# Recognizing a basic and hydrophobic surface on an archaeal Toprim protein

A surface that mixes hydrophobic side chains with lysines and arginines poses a double problem. A binder has to cover the nonpolar groups while leaving the neighbouring charges either paired or in water. The target here, a Toprim domain-containing protein from Archaea, presented such a surface to a 63-residue minibinder. Every structure and outcome described here was computed, and none rests on a binding measurement.

Target sequence, possibly a single domain of the protein: MIEMRGKGSQKEARLERLKEEIIEYIAGVPDCSAADIVHYLSNERRMRNHGLTTRKVGLFIPRYLSDIIGFKLDNTTGKRLYRVAA

Starting binder sequence: HHHHNPEEEARHFEEMLRNVDRFDREFERAQAAGGVAAGERGDELFYQMAERELEREEERAQQ

Computed backbone of the complex, before any changes:
């Protein structure tokens, strides 16, 4: 079961890690913002080299995690507050 | 049934990131010109634009 490593394998690992880290954070910190997620991943998970921004997170979640993660808009700030979907 | 192709999914993810970088630069230029809201309030406008552009590219690729 040893897989040959290449650029495709590296890209697969990056995508899967990003999914897992975002889900884990939101599950532990409901109603967090994209800025909270980016700050956490960059500073606590050492994922700065992924080039994440709030805008990338905000597009990533609906396209890849929409069946797991939902959000509401904060009426005061206009921020998305993410939570695990019911 | 669709069988997931992890290599294809990862390729589409990388393409999406490149497209987002381009959209982000275009949106920042508009913000600098004073045409759109900055900060968190502007992000929803960005998401609406970016989702529309991604949908167009997906439709074009299917033709």
């Amino acid at each position: 079961m040893i897989e040959m490593r290449g650029k495709g394998s590296q890209k697969e690992a990056r995508l899967e890690r990003l999914k897992e880290e975002i889900i884990e954070y939101i599950a532990g910190v409901p109603d967090c913002s994209a800025a909270d997620i980016v700050h956490y991943l960059s500073n606590e998970r050492r994922m700065r080299n992924h080039g994440l921004t709030t805008r990338k997170v905000g597009l990533f979640i609906p396209r890849y995690l929409s069946d797991i993660i939902g959000f509401k808009l904060d009426n005061t700030t206009g921020k998305r507050l993410y939570r695990v979907a019911a | 049934h669709h069988h997931h192709n992890p290599e294809e999914e990862a390729r589409h993810f990388e393409e999406m990131l490149r497209n987002v970088d381009r959209f982000d630069r275009e949106f920042e230029r508009a913000q600098a010109a004073g045409g759109v809201a900055a900060g968190e309030r502007g992000d929803e406008l960005f998401y609406q634009m970016a989702e529309r552009e991604l949908e167009r590219e997906e439709e074009r690729a299917q033709q």

In the starting model, the binder's first helix laid Phe13 and Met16 on a patch formed by the target's Leu15, Leu18, Phe60 and Tyr64. Its second helix brought Phe46, Tyr47 and Ala50 against target Leu59. Around these contacts, binder carboxylates paired with basic target residues, including Arg55, Lys56, Arg63 and Arg80.

## The arginines at the rim

The first candidate, Glu51Leu in the binder's second helix, was a poorer predicted binder than the starting design. Glutamate had packed against target Leu59 and formed a salt bridge with Arg63. Leucine touched both but could not pair with the charge, which suggested that nonpolar contact did not repay the lost bridge.

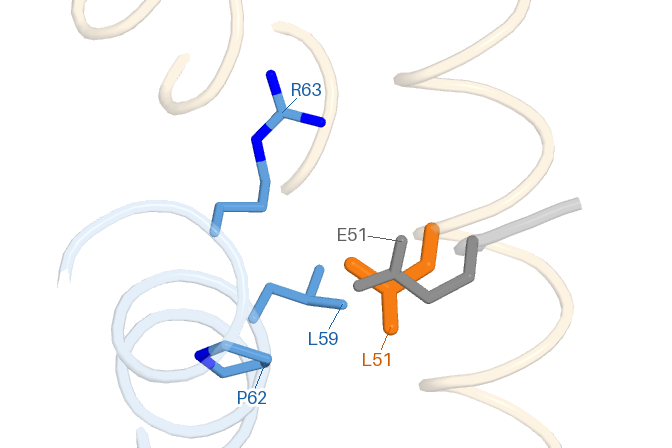
Glu51Leu beside target Leu59, Pro62 and Arg63, with the old side chain in gray, the new one in orange and target residues in blue. Throughout, dashed lines are the polar contacts of just the one model drawn; the discussion ignores those that don't recur across predictions.

Glu28Asp in the first helix and Asp43Glu in the second together gave a better predicted binder, and both were carried forward. Glu28 had only grazed target Arg55, whereas the shorter aspartate formed a salt bridge with it. Position 43 kept its own bridge to that arginine, while binder Phe27 lost its packing there. Better placement of charge was a plausible cause, although neither substitution was tested alone.

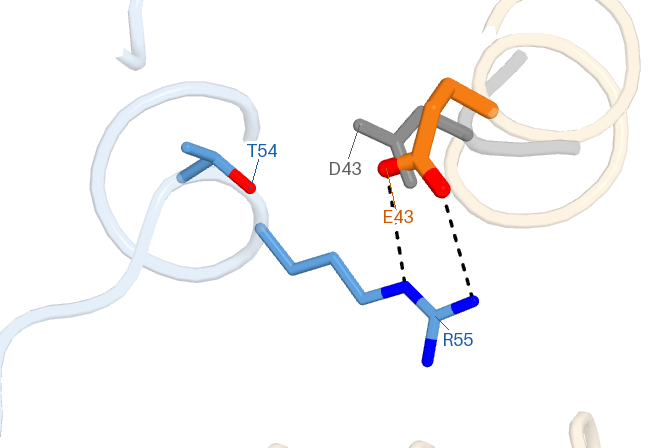
Asp43Glu with target Thr54 and Arg55.

## The aromatic patch and its edge

A candidate combining Glu15Arg and Met16Phe in the first helix with Glu40Pro in the loop was a better predicted binder and became the best design so far. Phe16 kept methionine's contacts with target Phe60 and Tyr64 and added Leu59 and Arg63. Position 15 had no lasting contact before or after, and Pro40 gave up packing against target Lys79 to brush Thr77 and Gly78.

Salt bridges also shifted: binder Glu14 and Glu51 paired with target Lys11 and Arg80 respectively, while binder Glu9 left target Lys19. The broader reach of the aromatic ring may have helped, but the gain belonged to the substitutions as a group.

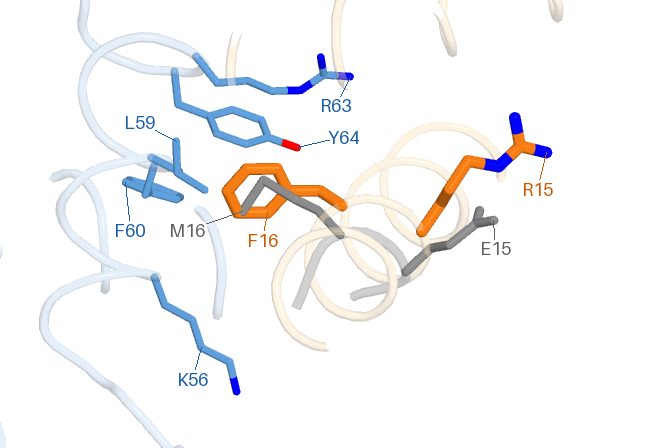
Met16Phe and Glu15Arg, shown with target Leu59, Phe60, Arg63 and Tyr64.

Adding Ala10Leu in the first helix and Phe46Met in the second produced a poorer predicted binder. Leu10 reached target Gly8, Lys11 and Glu12, where alanine had scarcely met Lys11. Met46 stayed against target Arg55 but lost the ring's contact with Leu59. New packing at the edge apparently failed to offset a central loss, though either change could have been harmful.

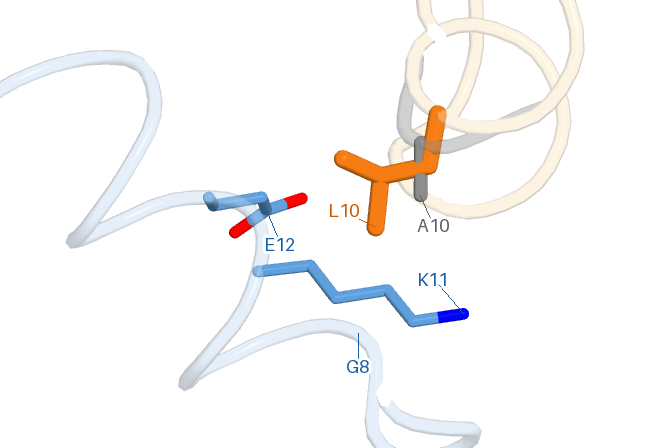
Ala10Leu near target Gly8, Lys11 and Glu12.

## Around target Leu59 and Arg55

Ala50Val, in the second helix, made a far poorer predicted binder. Both side chains rested on target Leu59, so the contacts alone did not explain the drop. Valine branches close to the backbone and suits a helix less well than alanine, and it may have been hard to accommodate here.

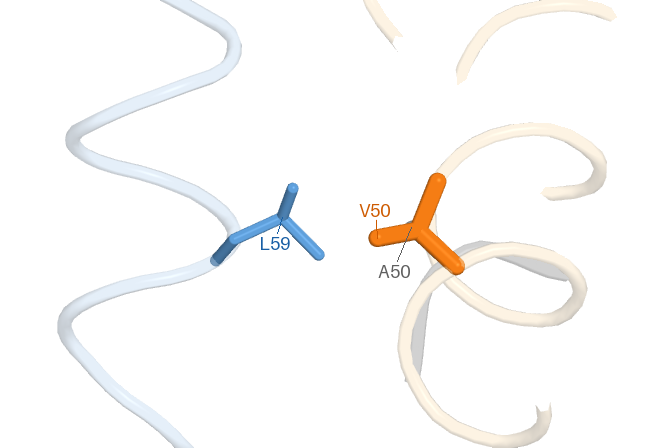
Ala50Val next to target Leu59.

The second-helix pair Tyr47Gln and Ala50Leu was a poorer predicted binder than the best design so far. Tyrosine had lain against target Gly58, Leu59 and Arg80. Glutamine kept Arg80 and hydrogen-bonded to the Gly58 backbone, but lost Leu59, as did binder Phe46. Leu50 touched target Arg55 as well as Leu59. Either the missing ring or the added bulk could have disturbed this cluster.

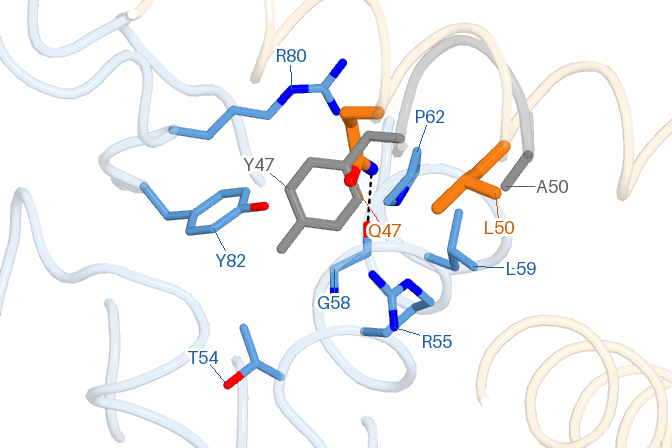
Tyr47Gln and Ala50Leu among target Arg55, Gly58, Leu59 and Arg80.

With Asp24Glu and Phe27Glu in the first helix, predicted binding was essentially unchanged, and the pair was not kept. The longer acid at position 24 moved its salt bridge from target Arg55 to Lys56 and hydrogen-bonded to Thr53. Glu27 lay more fully against Arg55 than phenylalanine had, but binder Gln31 lost a hydrogen bond to that arginine. Gains and losses seemed to cancel.

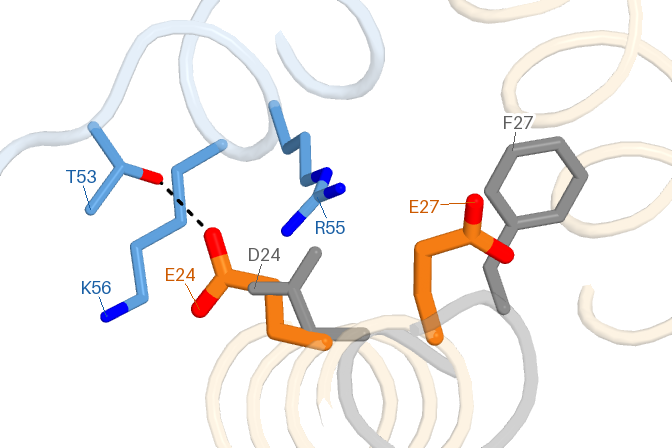
Asp24Glu and Phe27Glu with target Thr53, Arg55 and Lys56.

Tyr47Leu alone yielded a poorer predicted binder. Leucine retained the contacts with target Gly58, Leu59 and Arg80. Elsewhere, binder Pro40 met target Lys79, and binder Gln31 lost its bond to target Arg55. A broad, flat ring with a hydroxyl probably fitted this partly polar surface better than an aliphatic group touching the same neighbours.

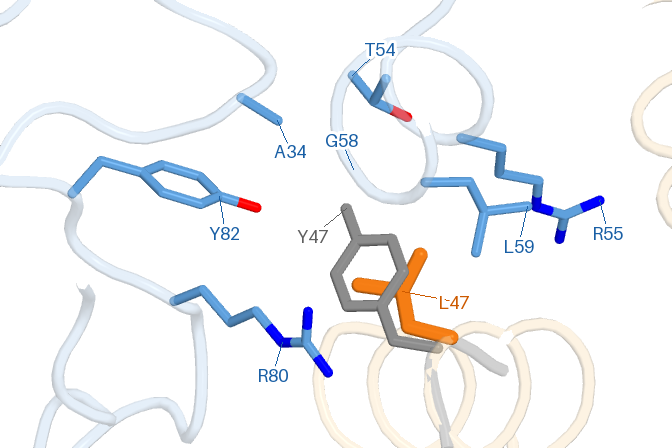
Tyr47Leu amid target Thr54, Gly58, Leu59 and Arg80.

## The hydrophobic face and its borders

The first-helix substitution Phe13Gln led to a poorer predicted binder. Phenylalanine had spanned target Leu15, Phe60 and Tyr64, and of these glutamine kept only Tyr64. A polar amide was presumably an inadequate cover for this nonpolar patch.

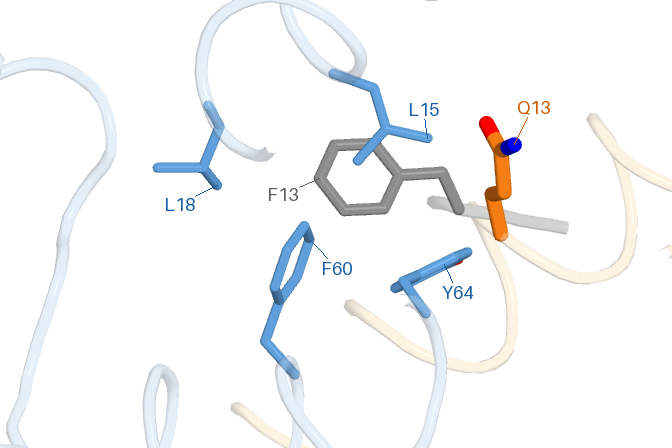
Phe13Gln with target Leu15, Leu18, Phe60 and Tyr64.

Gln48Trp, in the second helix, also gave a poorer predicted binder. Glutamine had lightly touched target Arg80, while tryptophan found no stable partner. The salt bridge from binder Glu51 to Arg80 disappeared, an indirect cost that may have outweighed extra packing by binder Phe13 and Pro40.

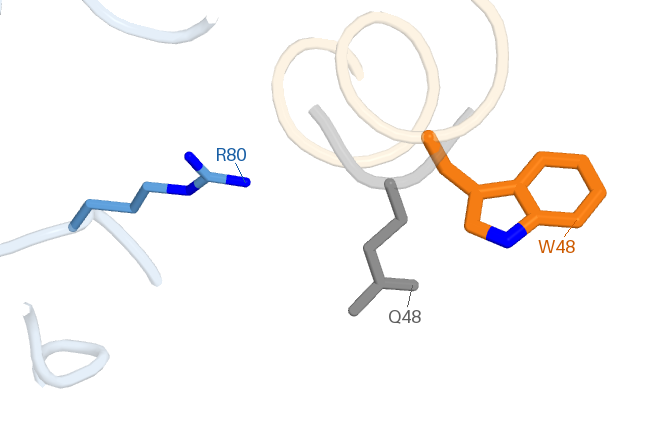
Gln48Trp and target Arg80.

When Phe13Ala was combined with Glu51Leu, the result was a far poorer predicted binder. Ala13 still met target Leu15 and Tyr64, with a backbone hydrogen bond to the latter, but neither it nor binder Phe16 packed against target Phe60. Position 51 exchanged its contact with target Pro62 and its bridge to Arg80 for packing against Arg63. Both substitutions probably contributed, since single changes at each position had already been unfavorable.

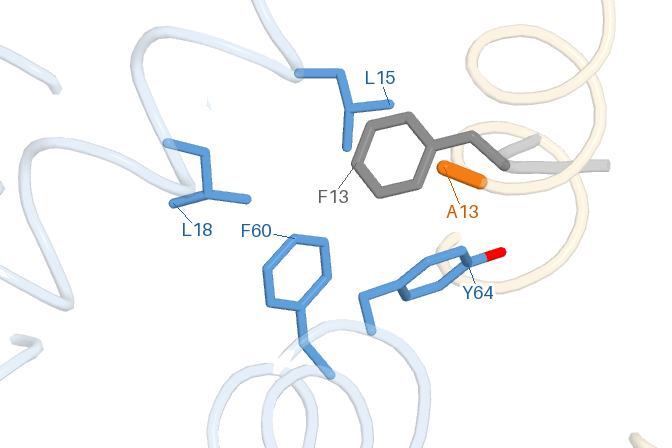
Phe13Ala opposite target Leu15, Leu18, Phe60 and Tyr64.

The candidate carrying Phe16Asp, Phe27Met and Glu43Gln was a far poorer predicted binder. Asp16 formed a salt bridge with target Arg63 and a hydrogen bond with Tyr64, but no longer reached Leu59 or Phe60. Met27 settled against target Arg55, and Gln43 lost the bridge that glutamate by then made with target Lys79. Placing a charge on the hydrophobic patch was a likely cost, though it could not be separated from the other changes.

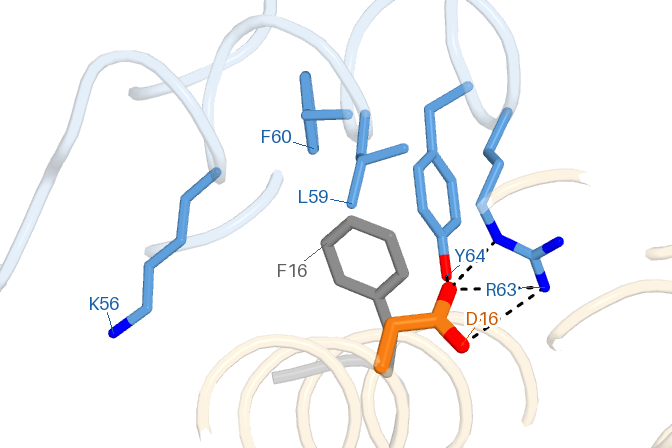
Phe16Asp with target Leu59, Phe60, Arg63 and Tyr64.

Phe13Trp and Val20Met, both in the first helix, made a much poorer predicted binder. The contacts gave little sign of why. Trp13 kept target Leu15, Phe60 and Tyr64 and gained a backbone hydrogen bond to Tyr64, while Met20 added target Arg55 to valine's partners, Lys56 and Leu59. One or both larger side chains may have crowded the interface.

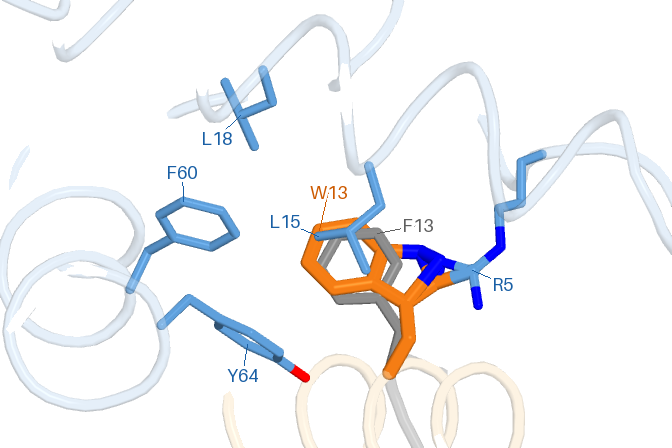
Phe13Trp beside target Leu15, Leu18, Phe60 and Tyr64.

Pairing Pro6Leu, at the start of the first helix, with Phe46Trp in the second gave a far poorer predicted binder. Position 6 still touched target Glu12, and position 46 still touched target Arg55 and Leu59, leaving the size of the loss unexplained. Indirect changes may have contributed, as binder Glu9 approached the like charge of target Glu16 and binder Gln31 lost its bond to Arg55.

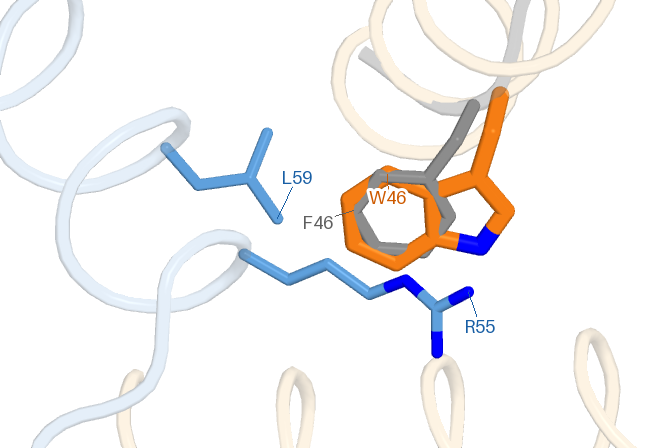
Phe46Trp alongside target Arg55 and Leu59.

## The helix ends and the surface near target Arg63

Glu7Pro and Glu9Asp, early in the first helix, left predicted binding about the same and were not retained. Neither glutamate had held a steady contact in the best design so far. Pro7 made none either, and Asp9 only skimmed target Leu15, consistent with a minor role for both positions.

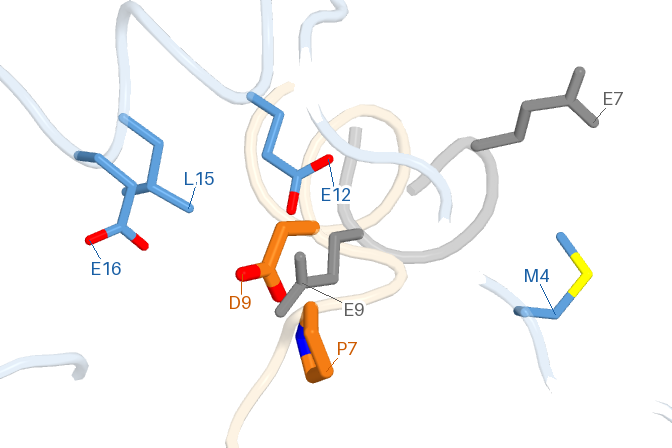
Glu9Asp and Glu7Pro, shown with target Glu12, Leu15 and Glu16.

Leu54Val, further along the second helix, was a poorer predicted binder. Both residues made only glancing contact with target Arg63, so direct contacts offered no explanation. As at position 50, valine's weaker preference for a helix may have mattered.

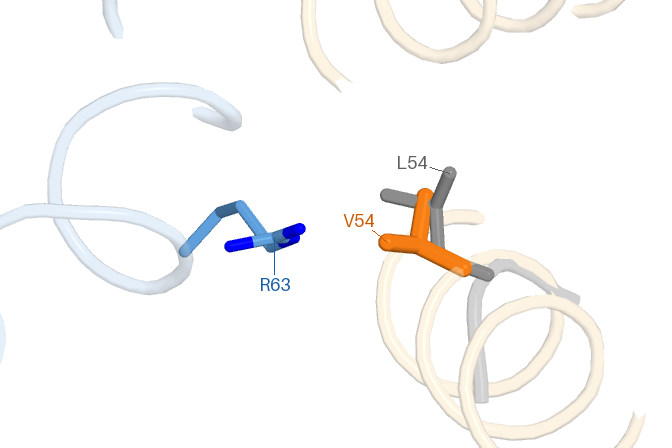
Leu54Val near target Arg63.

Pro6Glu with Phe16Trp gave neither a better nor a poorer predicted binder, and the pair was set aside. Tryptophan covered the same target residues as phenylalanine: Leu59, Phe60, Arg63 and Tyr64. Glu6 kept proline's contact with target Glu12 but brought like charges together. Position 16 seemed to have room for a larger ring, although opposing effects could have masked each other.

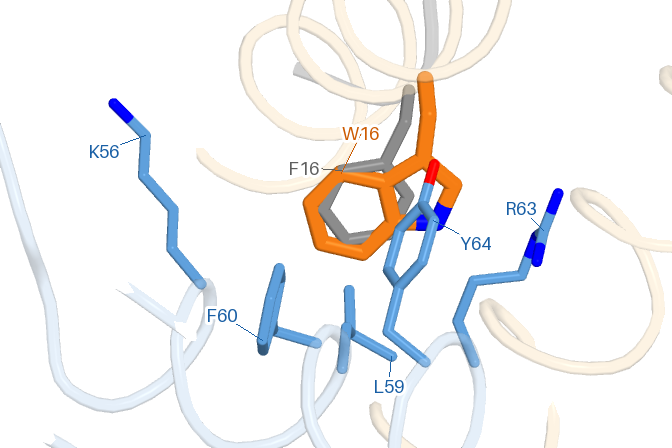
Phe16Trp among target Leu59, Phe60, Arg63 and Tyr64.

## Beside target Thr54 and Arg55

Asp24Ser in the first helix produced a better predicted binder and was carried forward. Aspartate had formed a salt bridge with target Arg55. Serine stayed packed against that residue and made a backbone hydrogen bond with it instead. Since binder Asp28 also offered the arginine a carboxylate, a small neutral group may have avoided an excess of negative charge, or cost less to remove from water.

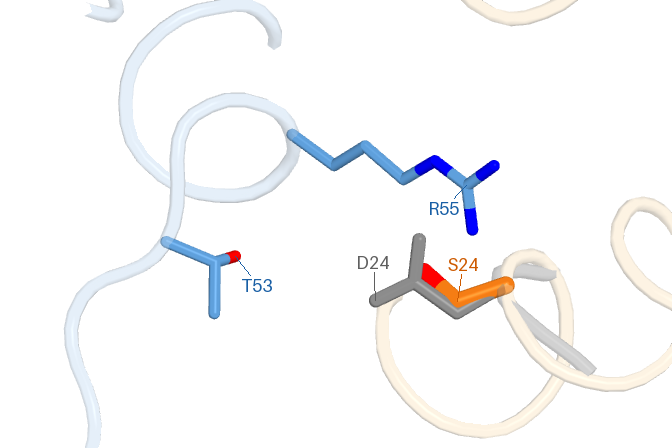
Asp24Ser with target Thr53 and Arg55.

Glu9Ala, Leu45Ala and Tyr47Leu, made together on the Ser24 design, resulted in a poorer predicted binder. Position 9 in the first helix and position 45 in the second had no persistent target contact in either form. Leu47 kept target Gly58, Leu59 and Arg80 but lacked tyrosine's hydrogen bond to the Thr54 backbone. The earlier result for Tyr47Leu alone made it the likeliest cause.

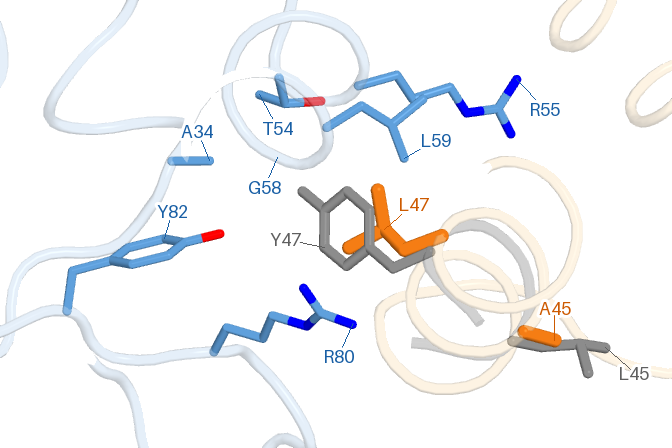
Tyr47Leu and Leu45Ala, shown with target Thr54, Gly58, Leu59 and Arg80.

## The interface as a whole

The best design overall carried Glu15Arg, Met16Phe, Asp24Ser, Glu28Asp, Glu40Pro and Asp43Glu. It was a far better predicted binder than the starting design, and its interface was modelled with confidence.

Final binder sequence: HHHHNPEEEARHFERFLRNVDRFSREFDRAQAAGGVAAGPRGEELFYQMAERELEREEERAQQ

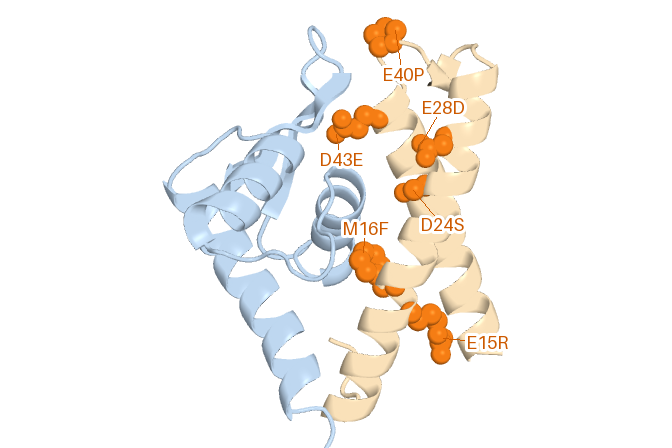
The final complex, with the target in pale blue, the binder in pale orange and side chains that differ from the start as orange spheres.

The predictions favored an aromatic centre on the binder. Phenylalanines at positions 13 and 16 covered the patch around target Phe60 and Tyr64, while Phe46, Tyr47 and a small Ala50 enclosed target Leu59. Single substitutions supported Phe13, Tyr47 and Ala50, whereas the evidence for Phe16, Phe46 and the first helix's Val20 came from combined changes.

At the rim, the favored design placed acids against the target's bases: binder Asp21 with Lys56, Asp28 with Arg55, Glu43 with Lys79, Glu44 and Glu51 with Arg80, and Glu58 with Arg63. Not every salt bridge was worth keeping, since position 24 did better with neutral serine.

The predictions argued against removing the central rings, replacing Glu51 with leucine, or putting valine at binder position 50 or 54. Tryptophan was tolerated in a candidate that placed it at 16, but every candidate with it at 13, 46 or 48 was a poorer predicted binder. On this surface, the models favored side chains of fitting shape and well-placed charge over added bulk.